# Shaping a minibinder against CsgC

The starting design is a 76-residue minibinder that lays two of its strands alongside strands of the curli assembly protein CsgC. Every structure and outcome here is computed, and none has been tested experimentally.

Target sequence: MHTLLLLAALSNQITFTTTQQGDIYTVIPQVTLNEPCVCQVQILSVRDGVGGQSHTQQKQTLSLPANQPIELSRLSVNISSEDSVKIIVTVSDGQSLHLSQQWPPSAQ

Starting design: EIVTLNFGPGVHIIFDADPETAEELKEIQKKLPSLSEEERKILFDIVVEEYFGPKKNAIIIEPPGDFENEFEYIPR

Folding the sequences together gives this model.
Amino acid sequence: MHTLLLLAALSNQITFTTTQQGDIYTVIPQVTLNEPCVCQVQILSVRDGVGGQSHTQQKQTLSLPANQPIELSRLSVNISSEDSVKIIVTVSDGQSLHLSQQWPPSAQ
Amino acid sequence: EIVTLNFGPGVHIIFDADPETAEELKEIQKKLPSLSEEERKILFDIVVEEYFGPKKNAIIIEPPGDFENEFEYIPR
């Protein structure tokens, strides 16, 4: 990993720290911005289970500093073999900045 | 059945529980507004130990977020 790649990792992004104990997952979404932002932050948790789908939505306007990861929330979910959970984080300034990322990662 | 327990700013547990469990959680829900902050922290630990586990559909939301939470059940 070179210094240039580390600087690219400071571009605007949403990341997740995940720990697991059994069926219980603790997920901490974080946002890193290259400029300060008064941004709208939404965290949507979607559970697909027997009988339907449920949502939990969190919304807030945050004054986010630049160039450091900022923890947005700490979410603990229990996920059994019969259901699945997706957590979607959106960060927007209502203008040109729009970030969205999901947990678990969609490529995997 | 959906039961939301509010333990203070940014601290919520949302359950999608069977009817018997939901009734127990609603009794806890009724008591929460009358508790002190310290009492709510103690009750939070008890509720997590008793109700948050592999057999219960729930999500725990904790700081640093001070979010308004909405829960919506969409059948398919």

Binder strand 3 pairs with target Arg74 and Ser76, and strand 4 with target Gln53, His55 and Gln57. Between them, the binder's loop residue Phe67 rests on a target patch including Val41 and Ile43. All swaps are in the binder.

## F52N and E68Y

Q: Should F52N with E68Y be considered a gain-of-binding variant?

A: No, predicted binding falls sharply. Phe52 in helix 2 lies against target Ile24, Ser76, Val77 and Asn78, while Glu68 only grazes the target. The variant cannot be placed reliably. Lost aromatic packing is a plausible cause, though neither swap is isolated.

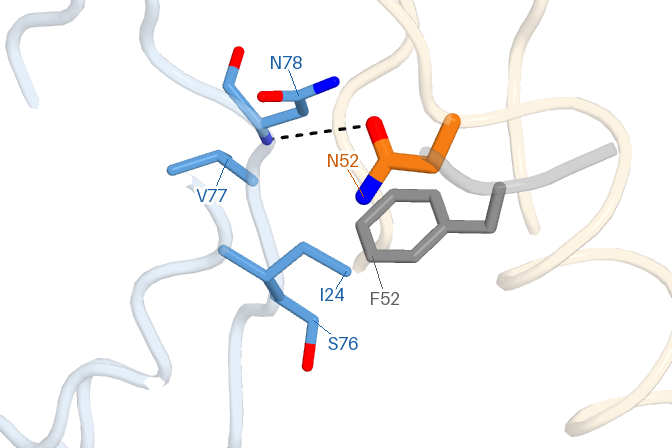
F52N near target Ile24, Ser76, Val77 and Asn78, with the old side chain gray, the new orange and target residues blue. The close-ups each come from a single predicted structure, whose polar contacts are dashed; some don't hold up in repeat predictions, and the text doesn't count them.

## F67W and E72S

Q: How do F67W and E72S rate as modifications?

A: Highly beneficial, by prediction, giving a new running best. Trp67 keeps phenylalanine's contacts and adds target Leu62 and Leu72, while Ser72 retains the backbone bond to target His55. The larger ring may fill this hydrophobic patch better, but the credit cannot be divided.

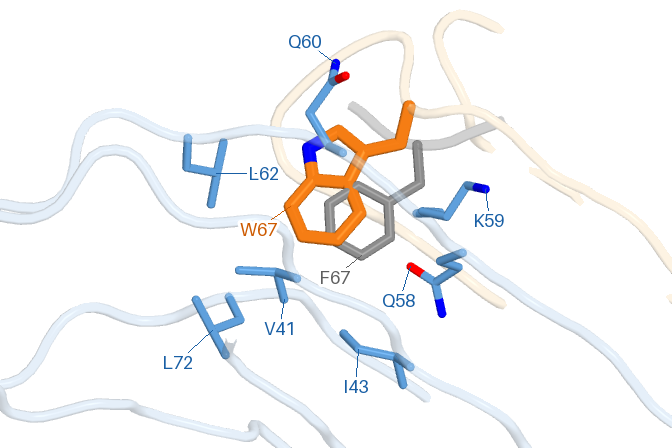
F67W among target residues including Val41, Ile43, Leu62 and Leu72.

## G53Y

Q: Does the binder bind better with G53Y?

A: Yes, better in the prediction, and the swap joins the running best. Where glycine makes little contact, Tyr53 leans on target Ile24 and forms a backbone hydrogen bond to target Asn78. Covering Ile24 probably helps, as may a new salt bridge from binder Asp16 to target Arg47.

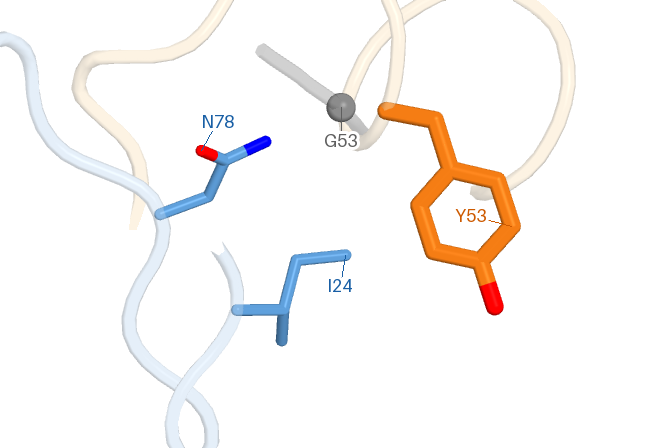
G53Y beside target Ile24 and Asn78.

## P63S and R76L

Q: Is the variant with P63S and R76L a stronger binder?

A: No, it is predicted to be far weaker. Ser63 gains hydrogen bonds to target Gln58 and Ser73, but Leu76 loses arginine's bond to the backbone of target Val50, and the Asp16 salt bridge disappears. Removing proline may also loosen the binder's loop.

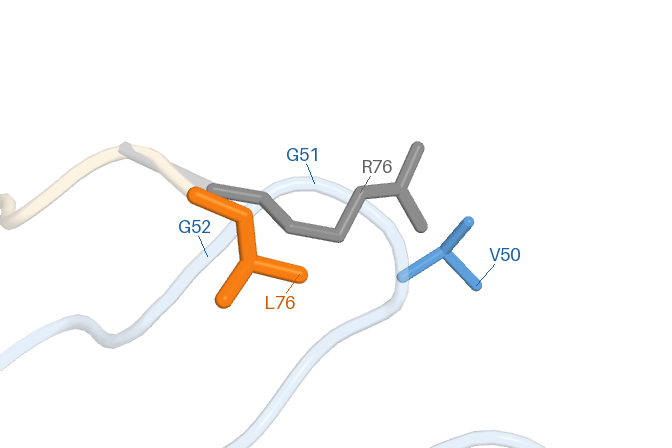
R76L beside target Val50, Gly51 and Gly52.

## I74N

Q: Which direction does binding move with I74N?

A: Downward, as modelled. Both side chains allow strand 4's backbone bond to target Gln53, so that contact explains nothing. Asparagine may support the strand less well, and neighboring binder Tyr73 loses its bond to target Gly52.

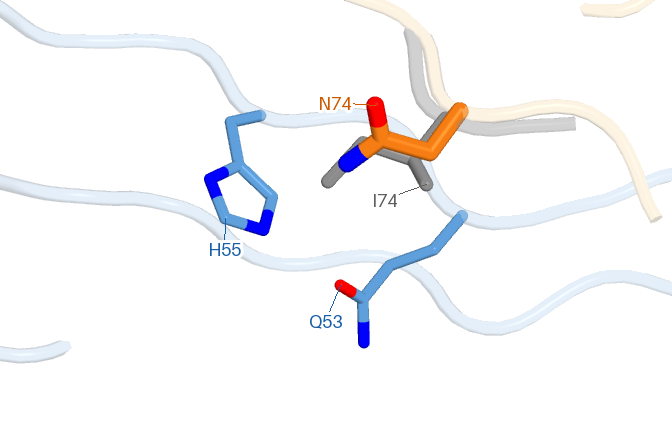
I74N beside target Gln53 and His55.

## E68D

Q: Should E68D be considered a gain-of-binding variant?

A: No, the predicted effect is neutral, so Glu68 stays. In strand 4, either acid pairs with the backbone of target Lys59 and rests against that residue, suggesting the shorter side chain suffices.

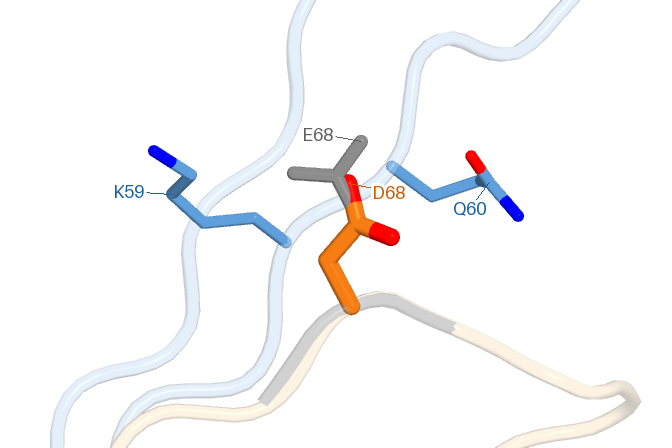
E68D beside target Lys59 and Gln60.

## I60D

Q: How does I60D rate as a modification?

A: Very harmful, by prediction. Ile60 pairs with and presses against target Ser76, whereas the aspartate variant finds no dependable placement. A charged residue that is poor at forming strands probably unsettles strand 3.

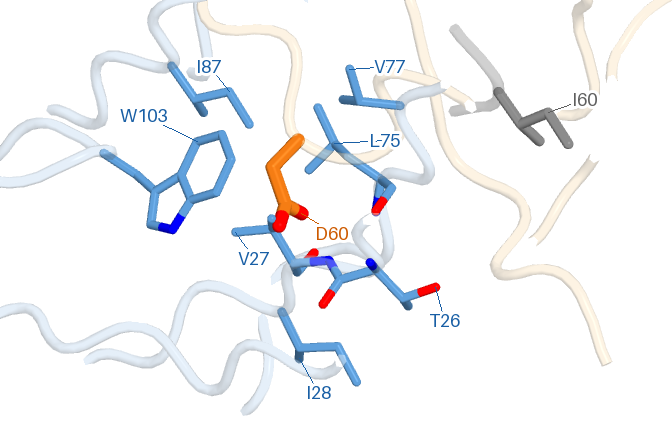
I60D laid onto the earlier design's pose, with target residues including Leu75 and Val77.

## N69M

Q: Does the binder bind better with N69M?

A: No, computed binding is about the same, and Asn69 stays. Asparagine in strand 4 brushes target Gln57 and Gln58. Methionine settles against Gln58, but contact with this polar residue apparently adds little.

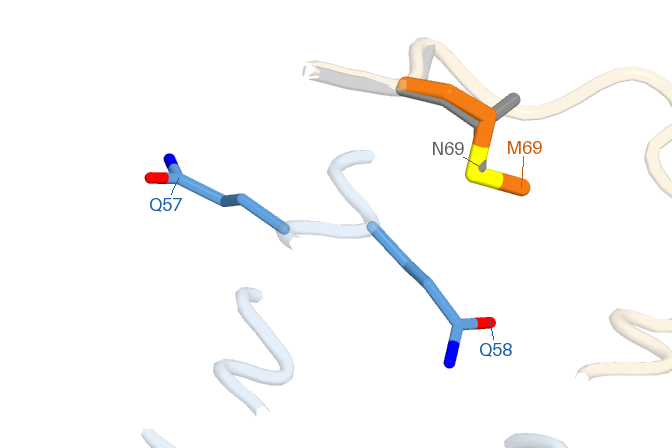
N69M beside target Gln57 and Gln58.

## I74V

Q: Is the I74V variant a stronger binder?

A: No, it is expected to bind about as well, so Ile74 stays. The backbone bond to target Gln53 persists. Valine shares isoleucine's strand-favoring beta branch, which could explain why it fares better than asparagine.

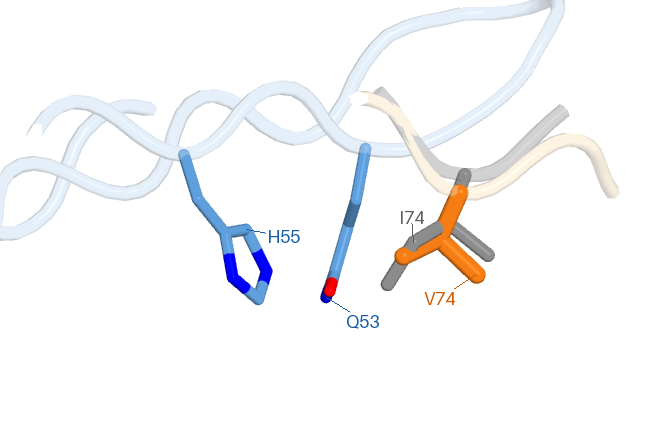
I74V beside target Gln53 and His55.

## D16I and I74H

Q: Which direction does binding move with D16I and I74H?

A: Downward, in the prediction. In strand 2, Ile16 trades the salt bridge with target Arg47 for contact with target Ser54. His74 keeps its backbone pairing but lacks a beta branch. Either change could be responsible.

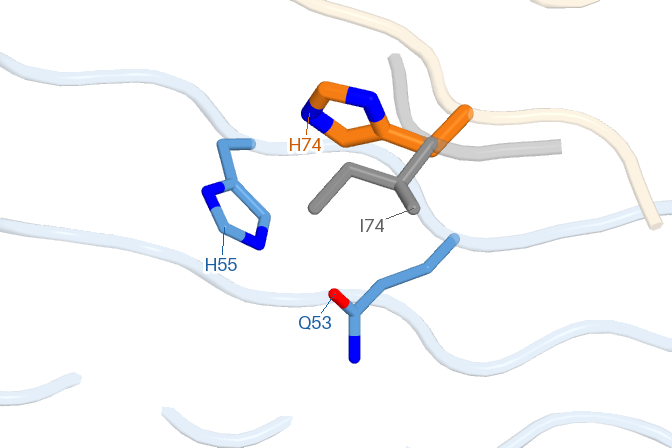
I74H beside target Gln53 and His55.

## N57D and P63D

Q: Should N57D with P63D be considered a gain-of-binding variant?

A: No, it loses predicted binding heavily. Asn57 in strand 3 hydrogen-bonds to target Asn78 and Ser80, whereas Asp57 brings negative charge near target Asp83. Repulsion or the missing proline may outweigh Asp63's new bonds to target Gln58 and Ser73.

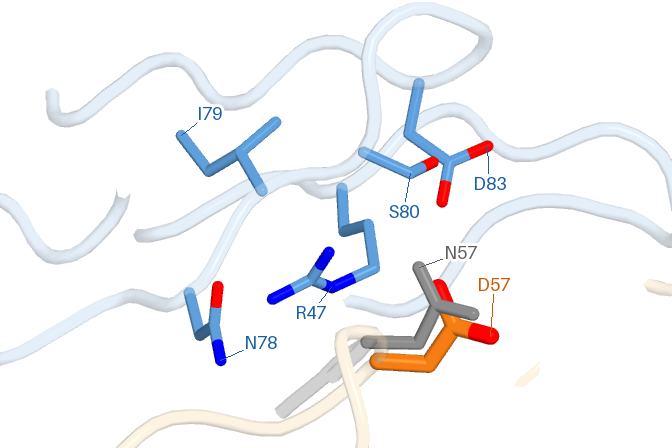
N57D near target residues including Asn78, Ser80 and Asp83.

## F71I and R76Q

Q: How do F71I and R76Q rate as modifications?

A: Harmful, as modelled. Ile71 in strand 4 preserves phenylalanine's contact with target Thr56. Gln76 still pairs with target Gly51 but loses the bond to target Val50. Arginine's reach may matter, though the lost ring could too.

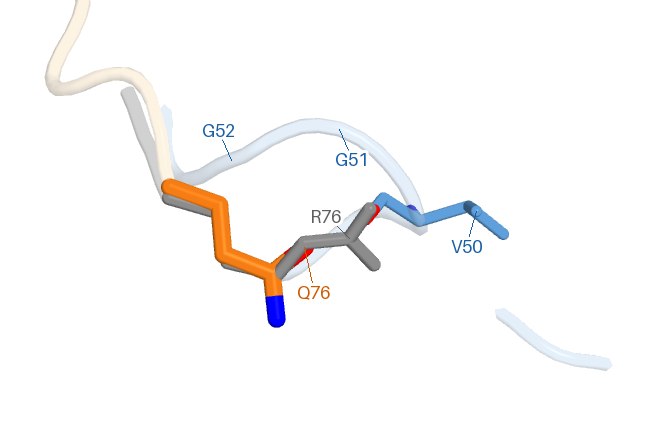
R76Q beside target Val50, Gly51 and Gly52.

## W67V and Y73I

Q: Does the binder bind better with W67V and Y73I?

A: No, far worse by prediction, and the binder shifts. Val67 has no lasting target contact, presumably being too short for tryptophan's patch. Ile73 meets target Ser76, giving up tyrosine's hydrogen bonds to target Gly51 and Gly52. Both losses may contribute.

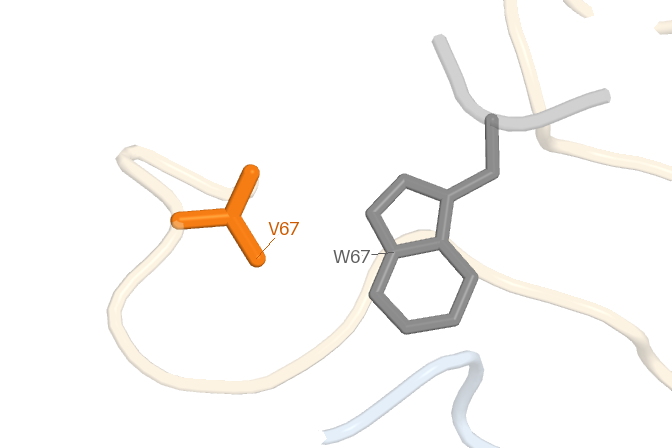
W67V with the old binder laid onto the new pose and no target residue near enough to draw.

## D16T and E68R

Q: Is the variant with D16T and E68R a stronger binder?

A: No, it is modelled as much weaker, and it sits differently. Thr16 touches target Arg47 without the salt bridge, and Arg68 loses glutamate's hold on target Lys59. Each swap removes an acid facing a positive residue, a likely cost.

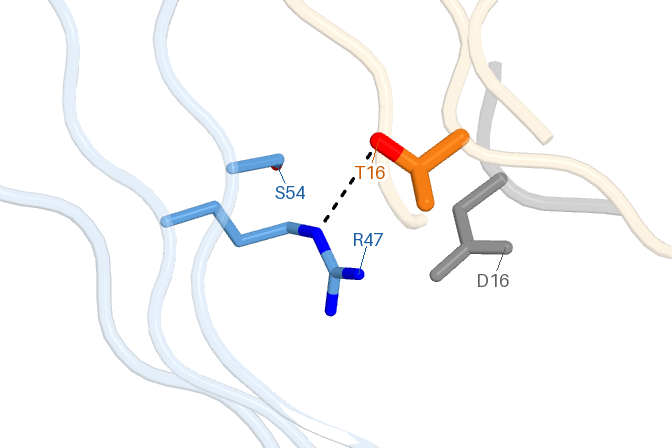
D16T beside target Arg47 and Ser54.

## I60V and E68F

Q: Which direction does binding move with I60V and E68F?

A: Steeply downward, as computed. Val60 keeps the backbone bond to target Ser76 but loses the packing, and Phe68 lets go of target Lys59. The binder moves, taking Trp67 off target Val41 and Ile43. Neither swap can be blamed alone.

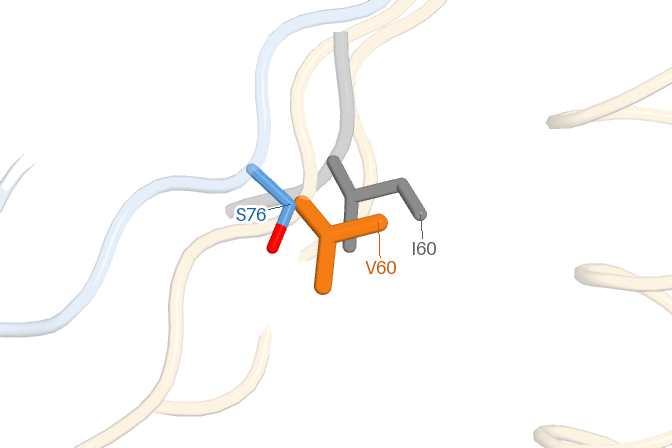
I60V beside target Ser76.

## F52L and A58Q

Q: Should F52L with A58Q be considered a gain-of-binding variant?

A: No, predicted binding drops greatly, and no trustworthy arrangement emerges. Leucine may fail to replace the ring against target Ile24 and Val77, or glutamine may crowd the spot where Ala58 pairs with target Asn78.

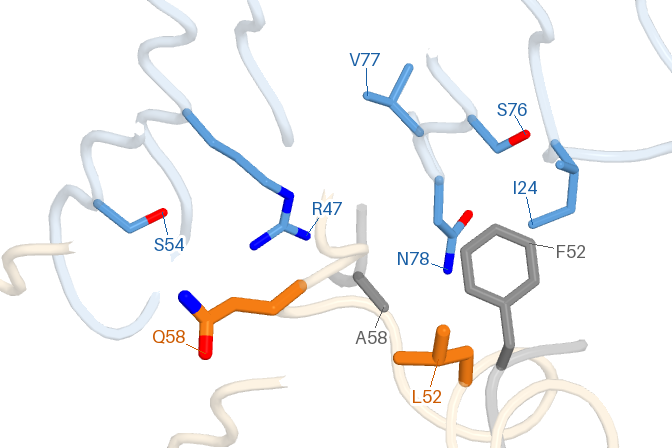
F52L and A58Q near target residues including Ile24, Arg47, Val77 and Asn78.

## I60T and E62L

Q: How do I60T and E62L rate as modifications?

A: Very harmful, in the prediction. Thr60 only skims target Ser76, and Leu62 loses both backbone pairing and the salt bridge with target Arg74. Together, the swaps appear to loosen this stretch of strand 3.

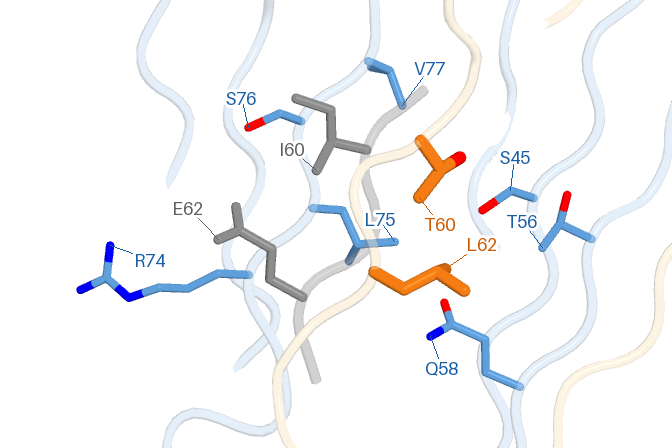
I60T and E62L near target residues including Arg74, Leu75 and Ser76.

## What CsgC wants from a binder

The best design carries F67W, E72S and G53Y, and is predicted to bind far better than the start.

Final design: EIVTLNFGPGVHIIFDADPETAEELKEIQKKLPSLSEEERKILFDIVVEEYFYPKKNAIIIEPPGDWENEFSYIPR

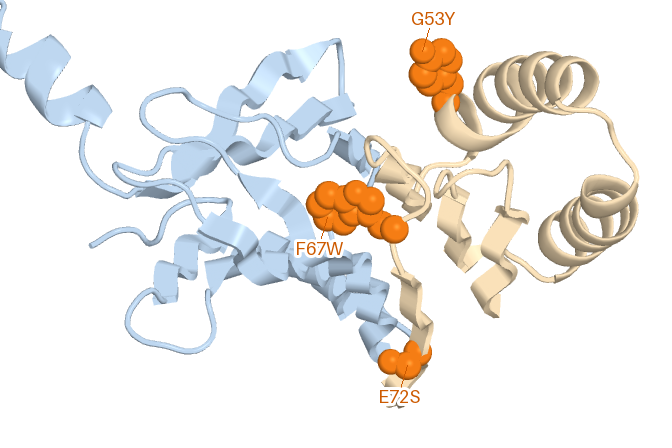
The final complex, with the target pale blue, the binder pale orange and side chains changed from the start as orange spheres.

The predictions favor two binder strands paired with the target's backbone, with isoleucine at 60 and isoleucine or valine at 74. Around them they favor aromatic side chains: Trp67 on the target's Val41 and Ile43 patch, Phe52 and Tyr53 against target Ile24, and Tyr73 by target Gly51 and Gly52.

The favored polar arrangement puts binder acids at 16, 62 and 68 opposite target Arg47, Arg74 and Lys59, and keeps binder Asn57 and Arg76 for hydrogen bonding.

They most directly disfavor aspartate at binder position 60 and asparagine at 74. Paired swaps, which are less conclusive, also warn against shrinking the aromatics, removing those acids, replacing binder Pro63 or putting negative charge near target Asp83.